Substitutions in a minibinder for endoribonuclease YbeY

The target is endoribonuclease YbeY from the Patescibacteria group.

Target sequence: MLVEVNNVISASINKKWIRDFLLKSADIIKGRKIDVLSVALVGNSEIKKWNRKYRGENKITDVLSFDDPAEIIICWPRLIKQAKMQAHSRRKELAILLAHGFLHILGYDHKTKKQALLMQKKADKILEQLNIRTLEH

Starting binder sequence: MMSKEEQRRIVREAVKIKQEYEARKARLASISSSSEEASSIRKEMARLKKEAEEALPDLKKVVEIIGEDWLLPEQIYKDFLEILSE

Here is the predicted structure of the unmutated complex.
Amino acid sequence: MLVEVNNVISASINKKWIRDFLLKSADIIKGRKIDVLSVALVGNSEIKKWNRKYRGENKITDVLSFDDPAEIIICWPRLIKQAKMQAHSRRKELAILLAHGFLHILGYDHKTKKQALLMQKKADKILEQLNIRTLEH
Amino acid sequence: MMSKEEQRRIVREAVKIKQEYEARKARLASISSSSEEASSIRKEMARLKKEAEEALPDLKKVVEIIGEDWLLPEQIYKDFLEILSE
């Protein structure tokens, strides 16, 4: 799997860390073959435009994911705001959103309560095995 | 007419070229500029730059076909223009 990071808003991030996190996530949660996984860090205007076009919603969201071609789009200003509200690091919030987006690309969903619990269990496994939950204690 | 599979192949190969170029550039910055390793890396970067130039027309076609439906092709196209300006 090739992971490419598109830092559209020039966010202060470590691209190698994002690549490594997703490669390790793919090793932890086996699923369909992904050839190229794109991660884009965007602003409020870009995410709102994409949310309207593909979800029919005219509002800002934290993450959008697409399974083919595989792309995770993260609203960086929203990530900062959520990290502050949750009283944890930007890296922890990024890890949570990347795990969520990755699982959506693998076909996990949260349409039912059972599906949401399974998806959360898989997200928790990724975060726990990569030591994300211990970074904020 | 360019198939979806061919579009993905073009973008995958462009990502490979970019990532290899960036890795060599980063290695070059971490070693002595007068070393034989630095000389070898510069030759490899020149080869990758030529590969980027040769791939650019097809990558541009993909960007024009995809538009805003996939962010990656336009970003890689811009990265190639930056590589070629170096």
């Amino acid at each position: 799997m090739l992971v490419e990071v598109n830092n559209v808003i020039s966010a202060s991030i470590n691209k190698k860390w994002i690549r490594d996190f997703l490669l390790k996530s793919a090793d932890i949660i086996k699923g369909r073959k992904i050839d190229v996984l794109s991660v884009a860090l965007v602003g409020n205007s870009e995410i709102k435009k994409w949310n309207r076009k593909y979800r029919g919603e005219n509002k800002i969201t934290d993450v959008l994911s697409f399974d083919d071609p595989a792309e995770i789009i993260i609203c960086w200003p929203r990530l900062i705001k959520q990290a502050k509200m949750q009283a944890h690091s930007r890296r922890k919030e990024l890890a949570i959103l990347l795990a969520h987006g990755f699982l959506h690309i693998l076909g996990y969903d949260h349409k039912t309560k059972k599906q949401a619990l399974l998806m959360q269990k898989k997200a928790d496994k990724i975060l726990e095995q990569l030591n994300i939950r211990t970074l904020e204690h | 007419m360019m198939s979806k599979e061919e579009q993905r192949r073009i973008v995958r190969e462009a990502v490979k070229i970019k990532q290899e170029y960036e890795a060599r550039k980063a290695r070059l910055a971490s070693i002595s500029s007068s070393s034989e390793e630095a000389s070898s890396i510069r030759k490899e970067m020149a080869r990758l730059k030529k590969e980027a130039e040769e791939a650019l027309p097809d990558l541009k076609k993909v960007v024009e076909i995809i538009g805003e439906d996939w962010l990656l092709p336009e970003q890689i196209y811009k990265d190639f223009l930056e590589i070629l300006s170096e």

All structures and binding outcomes described here are computed predictions, and none comes from an experiment.

Round 1 makes E68D in the binder loop between helices 2 and 3, and the modelled interaction stays about the same. The glutamate forms a salt bridge with target K49, while the shorter aspartate pairs with target K53. One lysine partner replaces another, which suggests an even trade. The starting design remains the parent sequence.

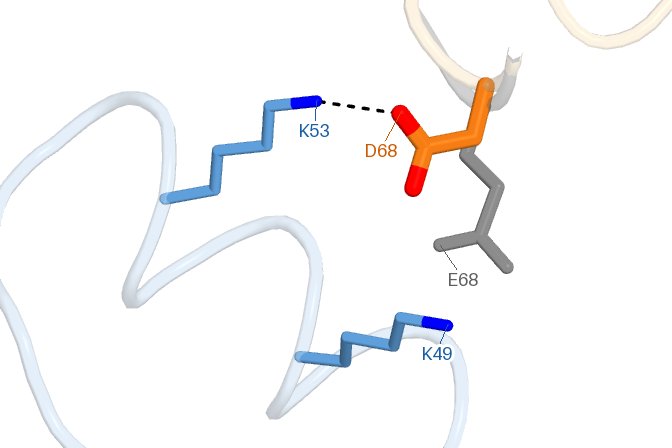
E68D beside target K49 and K53, with the old side chain in gray, the new one in orange and target residues in blue. Only one of the repeated predictions is pictured each time, with dashes for its possible hydrogen bonds; only those that persist from model to model count as bonds in the text.

Round 2 tries Q19I in binder helix 1, which is predicted to destabilize the complex. Q19 hydrogen bonds to target E4 and to the backbone of target V3, both in a strand. The isoleucine side chain cannot form hydrogen bonds and only grazes this surface, so it probably gives up polar contacts with little packing in return. Q19 stays.

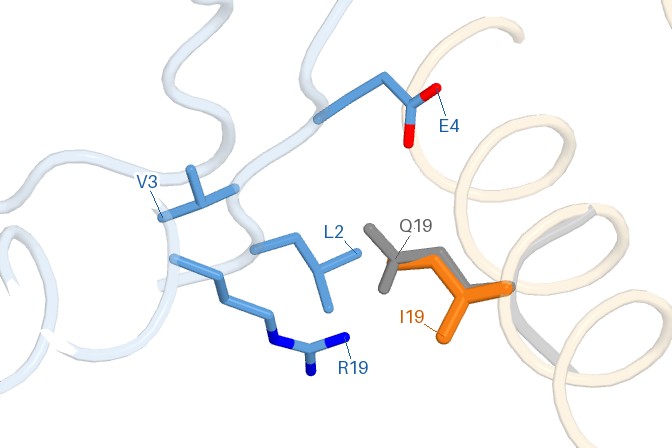
Q19I with target L2, V3, E4 and R19.

Round 3 introduces Q75S in binder helix 3, with no appreciable effect on predicted binding. Glutamine packs against target N6. Serine keeps that contact and adds a hydrogen bond to it, but a bond between polar groups that could otherwise pair with water may be worth little. The substitution is not kept.

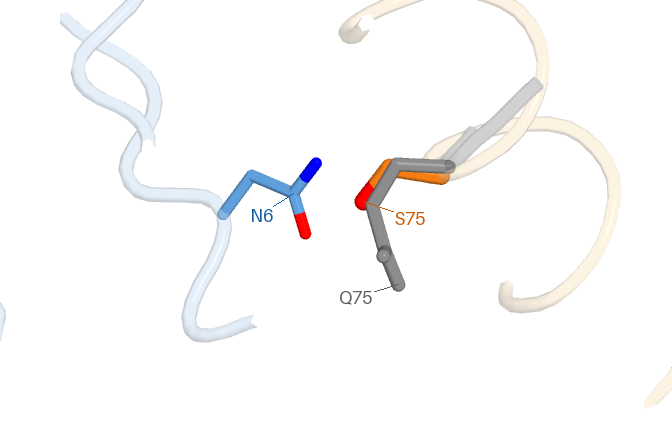
Q75S next to target N6.

In round 4, L72I in binder helix 3 makes the modelled interaction weaker. Both isomers pack against target E4 and S38, but only leucine has a backbone hydrogen bond to target E71. The salt bridge from binder R12 to target D35 also disappears. Isoleucine branches closer to the main chain, which may push the backbone out of bonding position. L72 is retained.

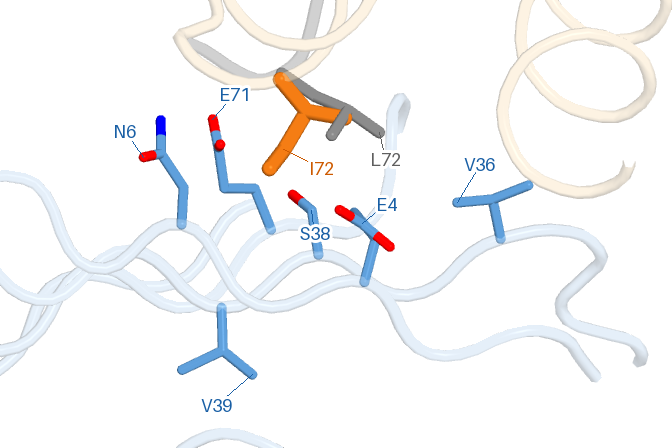
L72I among target E4, V36, S38 and E71.

Round 5 combines D69E in the binder loop with Q75K in helix 3, and the modelled interaction gets stronger. D69 has a salt bridge to target K53 and a hydrogen bond to target Y54, whereas E69 only brushes target W50 and Y54. K75 still packs on target N6 and adds a salt bridge to target E4, although it sits near the like charge of target K15. Binder R12 loses its bridge to target D35, and binder V15 its packing on target E4. The new charge pair is a plausible source of the gain, but neither substitution is tested alone. Both enter the parent sequence.

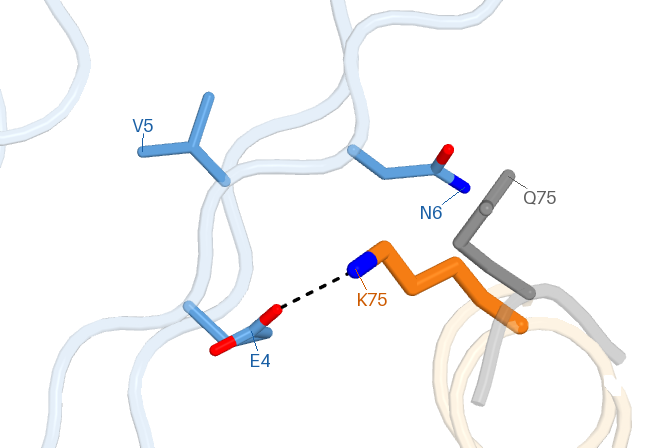
Q75K with target E4, V5 and N6.

Round 6 makes L71M at the start of binder helix 3, and predicted stability is essentially unchanged. Leucine packs against target W50, E71 and I73, and its backbone hydrogen bonds to target E71. Methionine preserves all of this and also reaches target A40. This largely hydrophobic patch seems to accept either flexible, nonpolar side chain. The parent sequence keeps leucine.

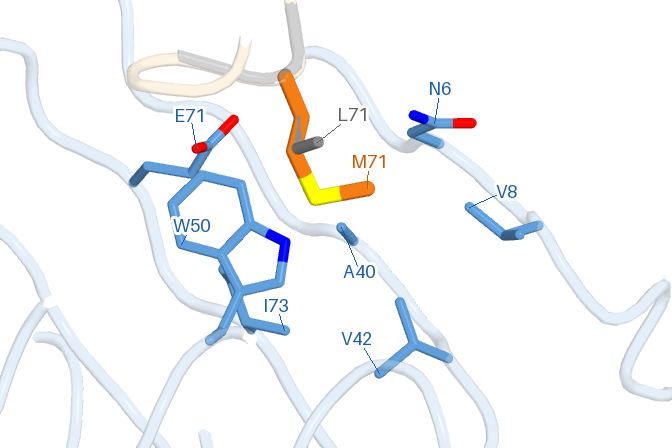
L71M with target A40, W50, E71 and I73.

Round 7 places L71H at the same position and is predicted to destabilize the complex. Histidine keeps the backbone hydrogen bond and the packing on target W50 and E71, but loses target I73. Binder K75 also loses its salt bridge to target E4, and a regained bridge from binder R12 to target D35 does not make up the difference. A flat, polar ring probably fills the patch less well than leucine, which stays.

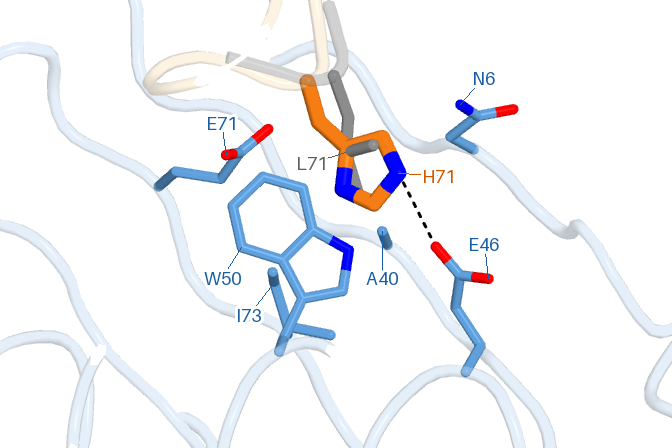
L71H with target W50, E71 and I73.

Round 8 pairs A29S in binder helix 1 with W70F in the loop, and the modelled interaction weakens. Position 29 has no lasting target contact with either residue. W70 rests on target P69, while F70 packs on target E46 instead, and neighboring binder L71 loses both its backbone hydrogen bond to target E71 and its packing on target I73. The larger ring may help hold the loop in place, though an effect of A29S cannot be excluded. Neither is carried forward.

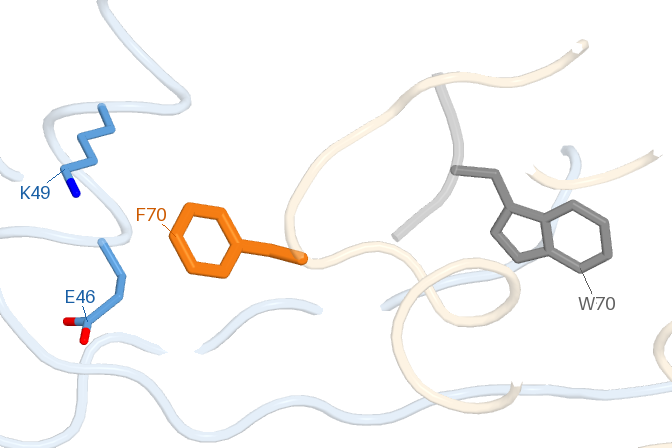
W70F near target E46 and K49, with the old binder laid onto the new pose.

In round 9, K60E and V63I, both in binder helix 2, lower the predicted stability of the complex. Neither position touches the target consistently before or after, and the only change noted at the interface is added packing of binder E69 on target Y54. The contacts do not explain the loss. Both substitutions are dropped.

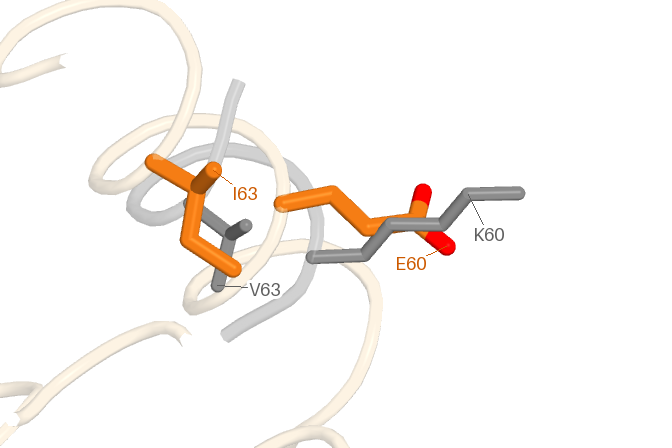
K60E and V63I, with no target residue close enough to be drawn.

Round 10 tests R8N in binder helix 1, and the modelled interaction holds level. Arginine forms a salt bridge with target D68, while the shorter, neutral asparagine hardly reaches target D68 and P69. The bridge therefore appears to contribute little. The parent sequence is unchanged.

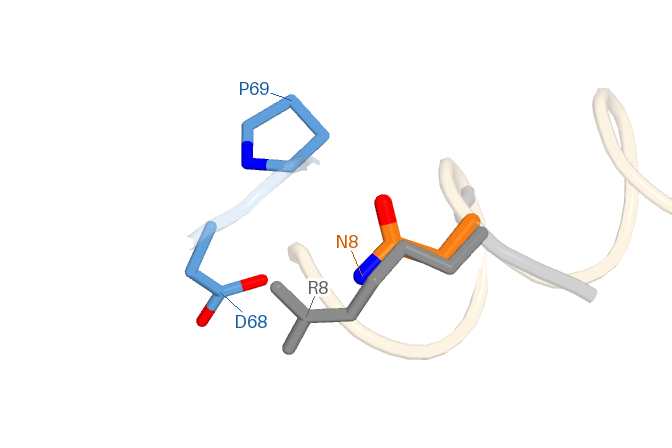
R8N near target D68 and P69.

With L72E in round 11, the modelled interaction becomes much weaker. Binder L72 packs on target E4 and S38 and hydrogen bonds through its backbone to target E71. The variant cannot be placed reliably on the target, so its contacts are unknown. A likely cause is that it brings a negative charge close to those two target glutamates, where it would be repelled and costly to bury. The substitution is discarded.

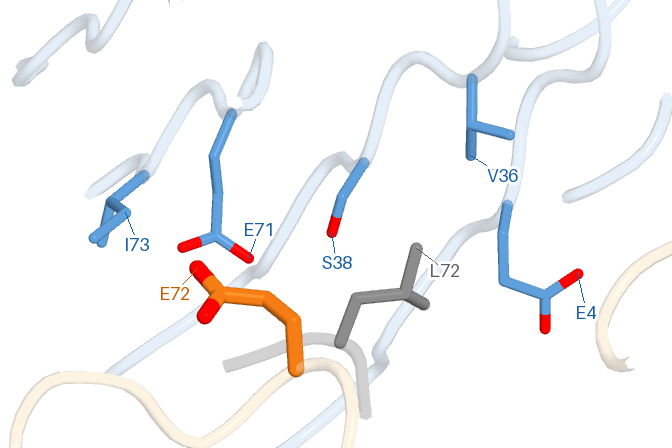
L72E with target E4, S38 and E71, shown by laying the variant onto the earlier design's pose.

Round 12 makes E68L and L72Y together, a pair predicted to destabilize the complex. Binder E68, which in this parent sequence bridges to target K53, becomes a leucine that only skims target Y54. Y72 keeps the backbone hydrogen bond but leaves target E4, packing on target V36, S38, P69 and E71. Binder L71 loses its packing on target E71 and I73, and binder K75 its bridge to target E4. Either the missing charge or the bulky ring could be responsible, and neither substitution is kept.

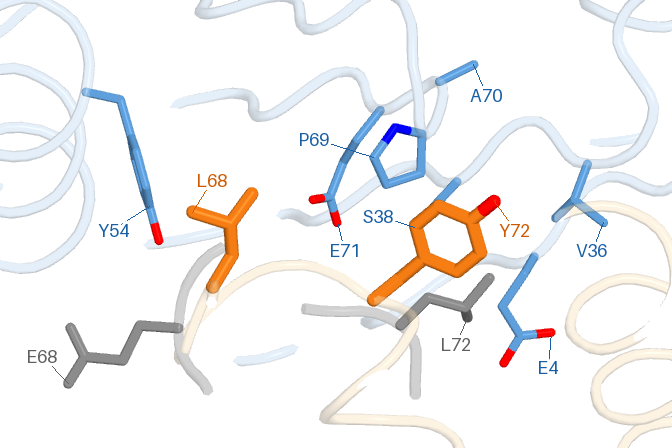
L72Y and E68L with target E4, V36, S38, Y54, P69 and E71.

Round 13 returns to E68D, now alongside E69 and K75, and the modelled interaction gets stronger. Where glutamate pairs only with target K53, aspartate bridges to both K49 and K53 and packs on W50 in the same target helix. Binder W70 also gains packing on target E71. The same substitution was neutral in round 1, so its value appears to depend on the surrounding sequence, perhaps on the neighbor at position 69. D68 joins the parent sequence.

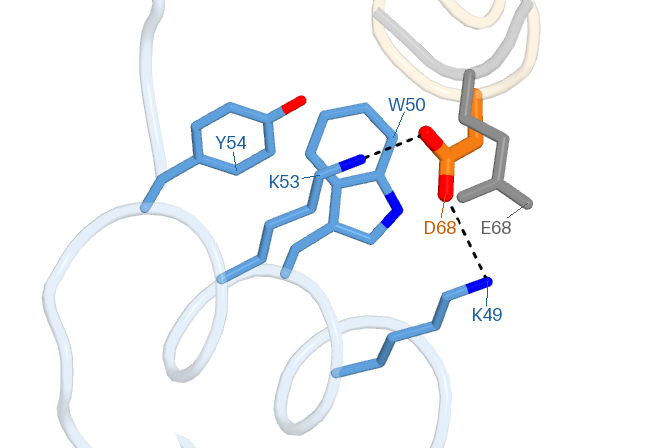
E68D with target K49, W50, K53 and Y54.

In round 14, I66L in binder helix 2 is predicted to stabilize the complex. Neither residue makes a persistent contact with the target, but nearby binder D68 gains a backbone hydrogen bond to target K53. Leucine may let the end of the helix present the loop more favorably, although that is an inference from an indirect change. L66 is carried forward.

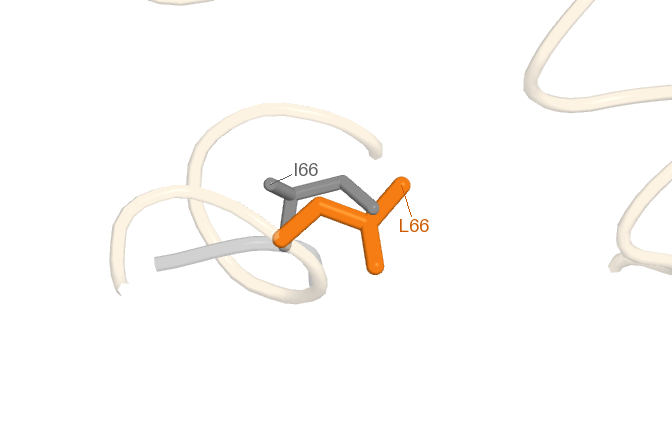
I66L, with no target residue near enough to be drawn.

Round 15 combines M2I near the binder's N terminus with L71W, and predicted binding falls sharply. Position 2 stays clear of steady target contact. W71 gives up leucine's packing on target W50 and I73, lying instead against target N6, S38, V39, A40 and E71, with a hydrogen bond to the last. Binder L72 loses its backbone hydrogen bond to target E71, and binder W70 its packing there. The pair is dropped.

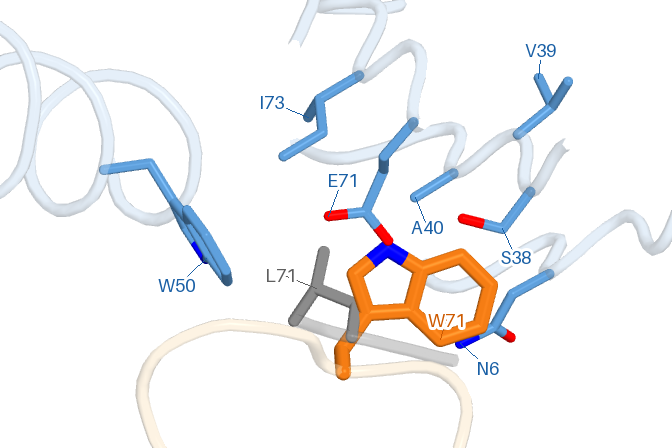
L71W with target N6, S38, V39, A40, W50, E71 and I73.

Round 16 makes L71W alone, and again the modelled interaction is much weaker, so this substitution is sufficient for a large loss. The ring touches target W50 this time, along with N6, A40 and E71, but still misses I73. Binder W70 and L72 lose the same contacts with target E71, and binder K75 no longer packs on target E4. Tryptophan seems too bulky to sit here without displacing its neighbors. L71 stays.

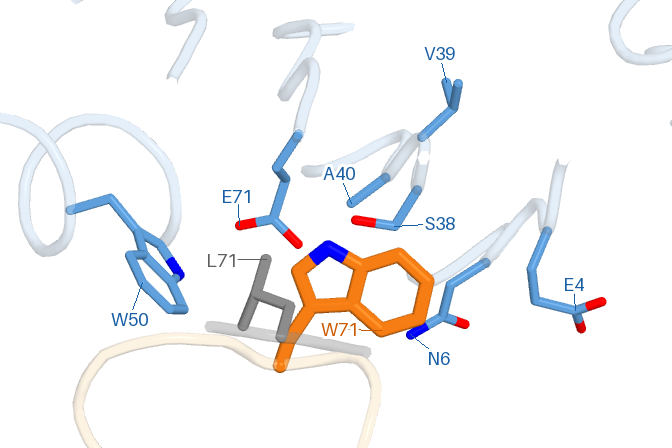
L71W with target E4, N6, A40, W50 and E71.

Round 17 reverses a charge in binder helix 1 with K16E, leaving predicted stability much as it was. Lysine and glutamate both pack on target L2, which suggests that the contact uses the hydrocarbon part of the side chain and depends little on the charged tip. K16 is retained.

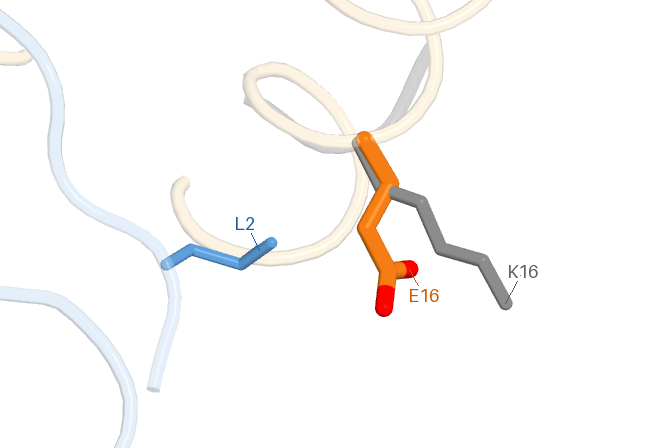
K16E against target L2.

The best design is the parent sequence from round 14, carrying I66L, E68D, D69E and Q75K. Its modelled interaction is much stronger than that of the starting design, and its interface is predicted with confidence.

Final binder sequence: MMSKEEQRRIVREAVKIKQEYEARKARLASISSSSEEASSIRKEMARLKKEAEEALPDLKKVVEILGDEWLLPEKIYKDFLEILSE

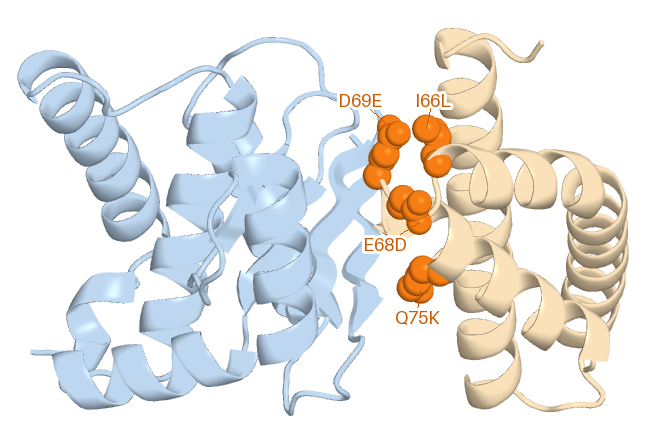
The whole final complex, with the target in pale blue, the binder in pale orange and the side chains that differ from the start as orange spheres.

Against this target, the predictions favor an interface built around binder positions 71 and 72, whose backbones both hydrogen bond to target E71. Position 71 suits leucine or methionine, which reach target W50 and I73, while histidine and especially tryptophan fare worse. Position 72 suits leucine, packed on target E4 and S38. Isoleucine and above all glutamate are best avoided there, and tyrosine is disfavored in the one pairing tried.

Around this core, the predictions favor polar partners for target E4: glutamine at binder position 19, which also bonds to the backbone of target V3, and lysine at 75, whose benefit is seen only together with E69. In the binder loop they favor aspartate at 68 in that same background, which in the final model meets target K53 and Y54 through backbone hydrogen bonds. Tryptophan at 70, resting on target P69 and E71, is worth keeping, though its replacement is tested only in a pair. Binder positions 8 and 16 tolerate the charge changes tried. Helix 2 deserves care even where it does not touch the target, since leucine at 66 improves predicted binding and K60E with V63I reduces it.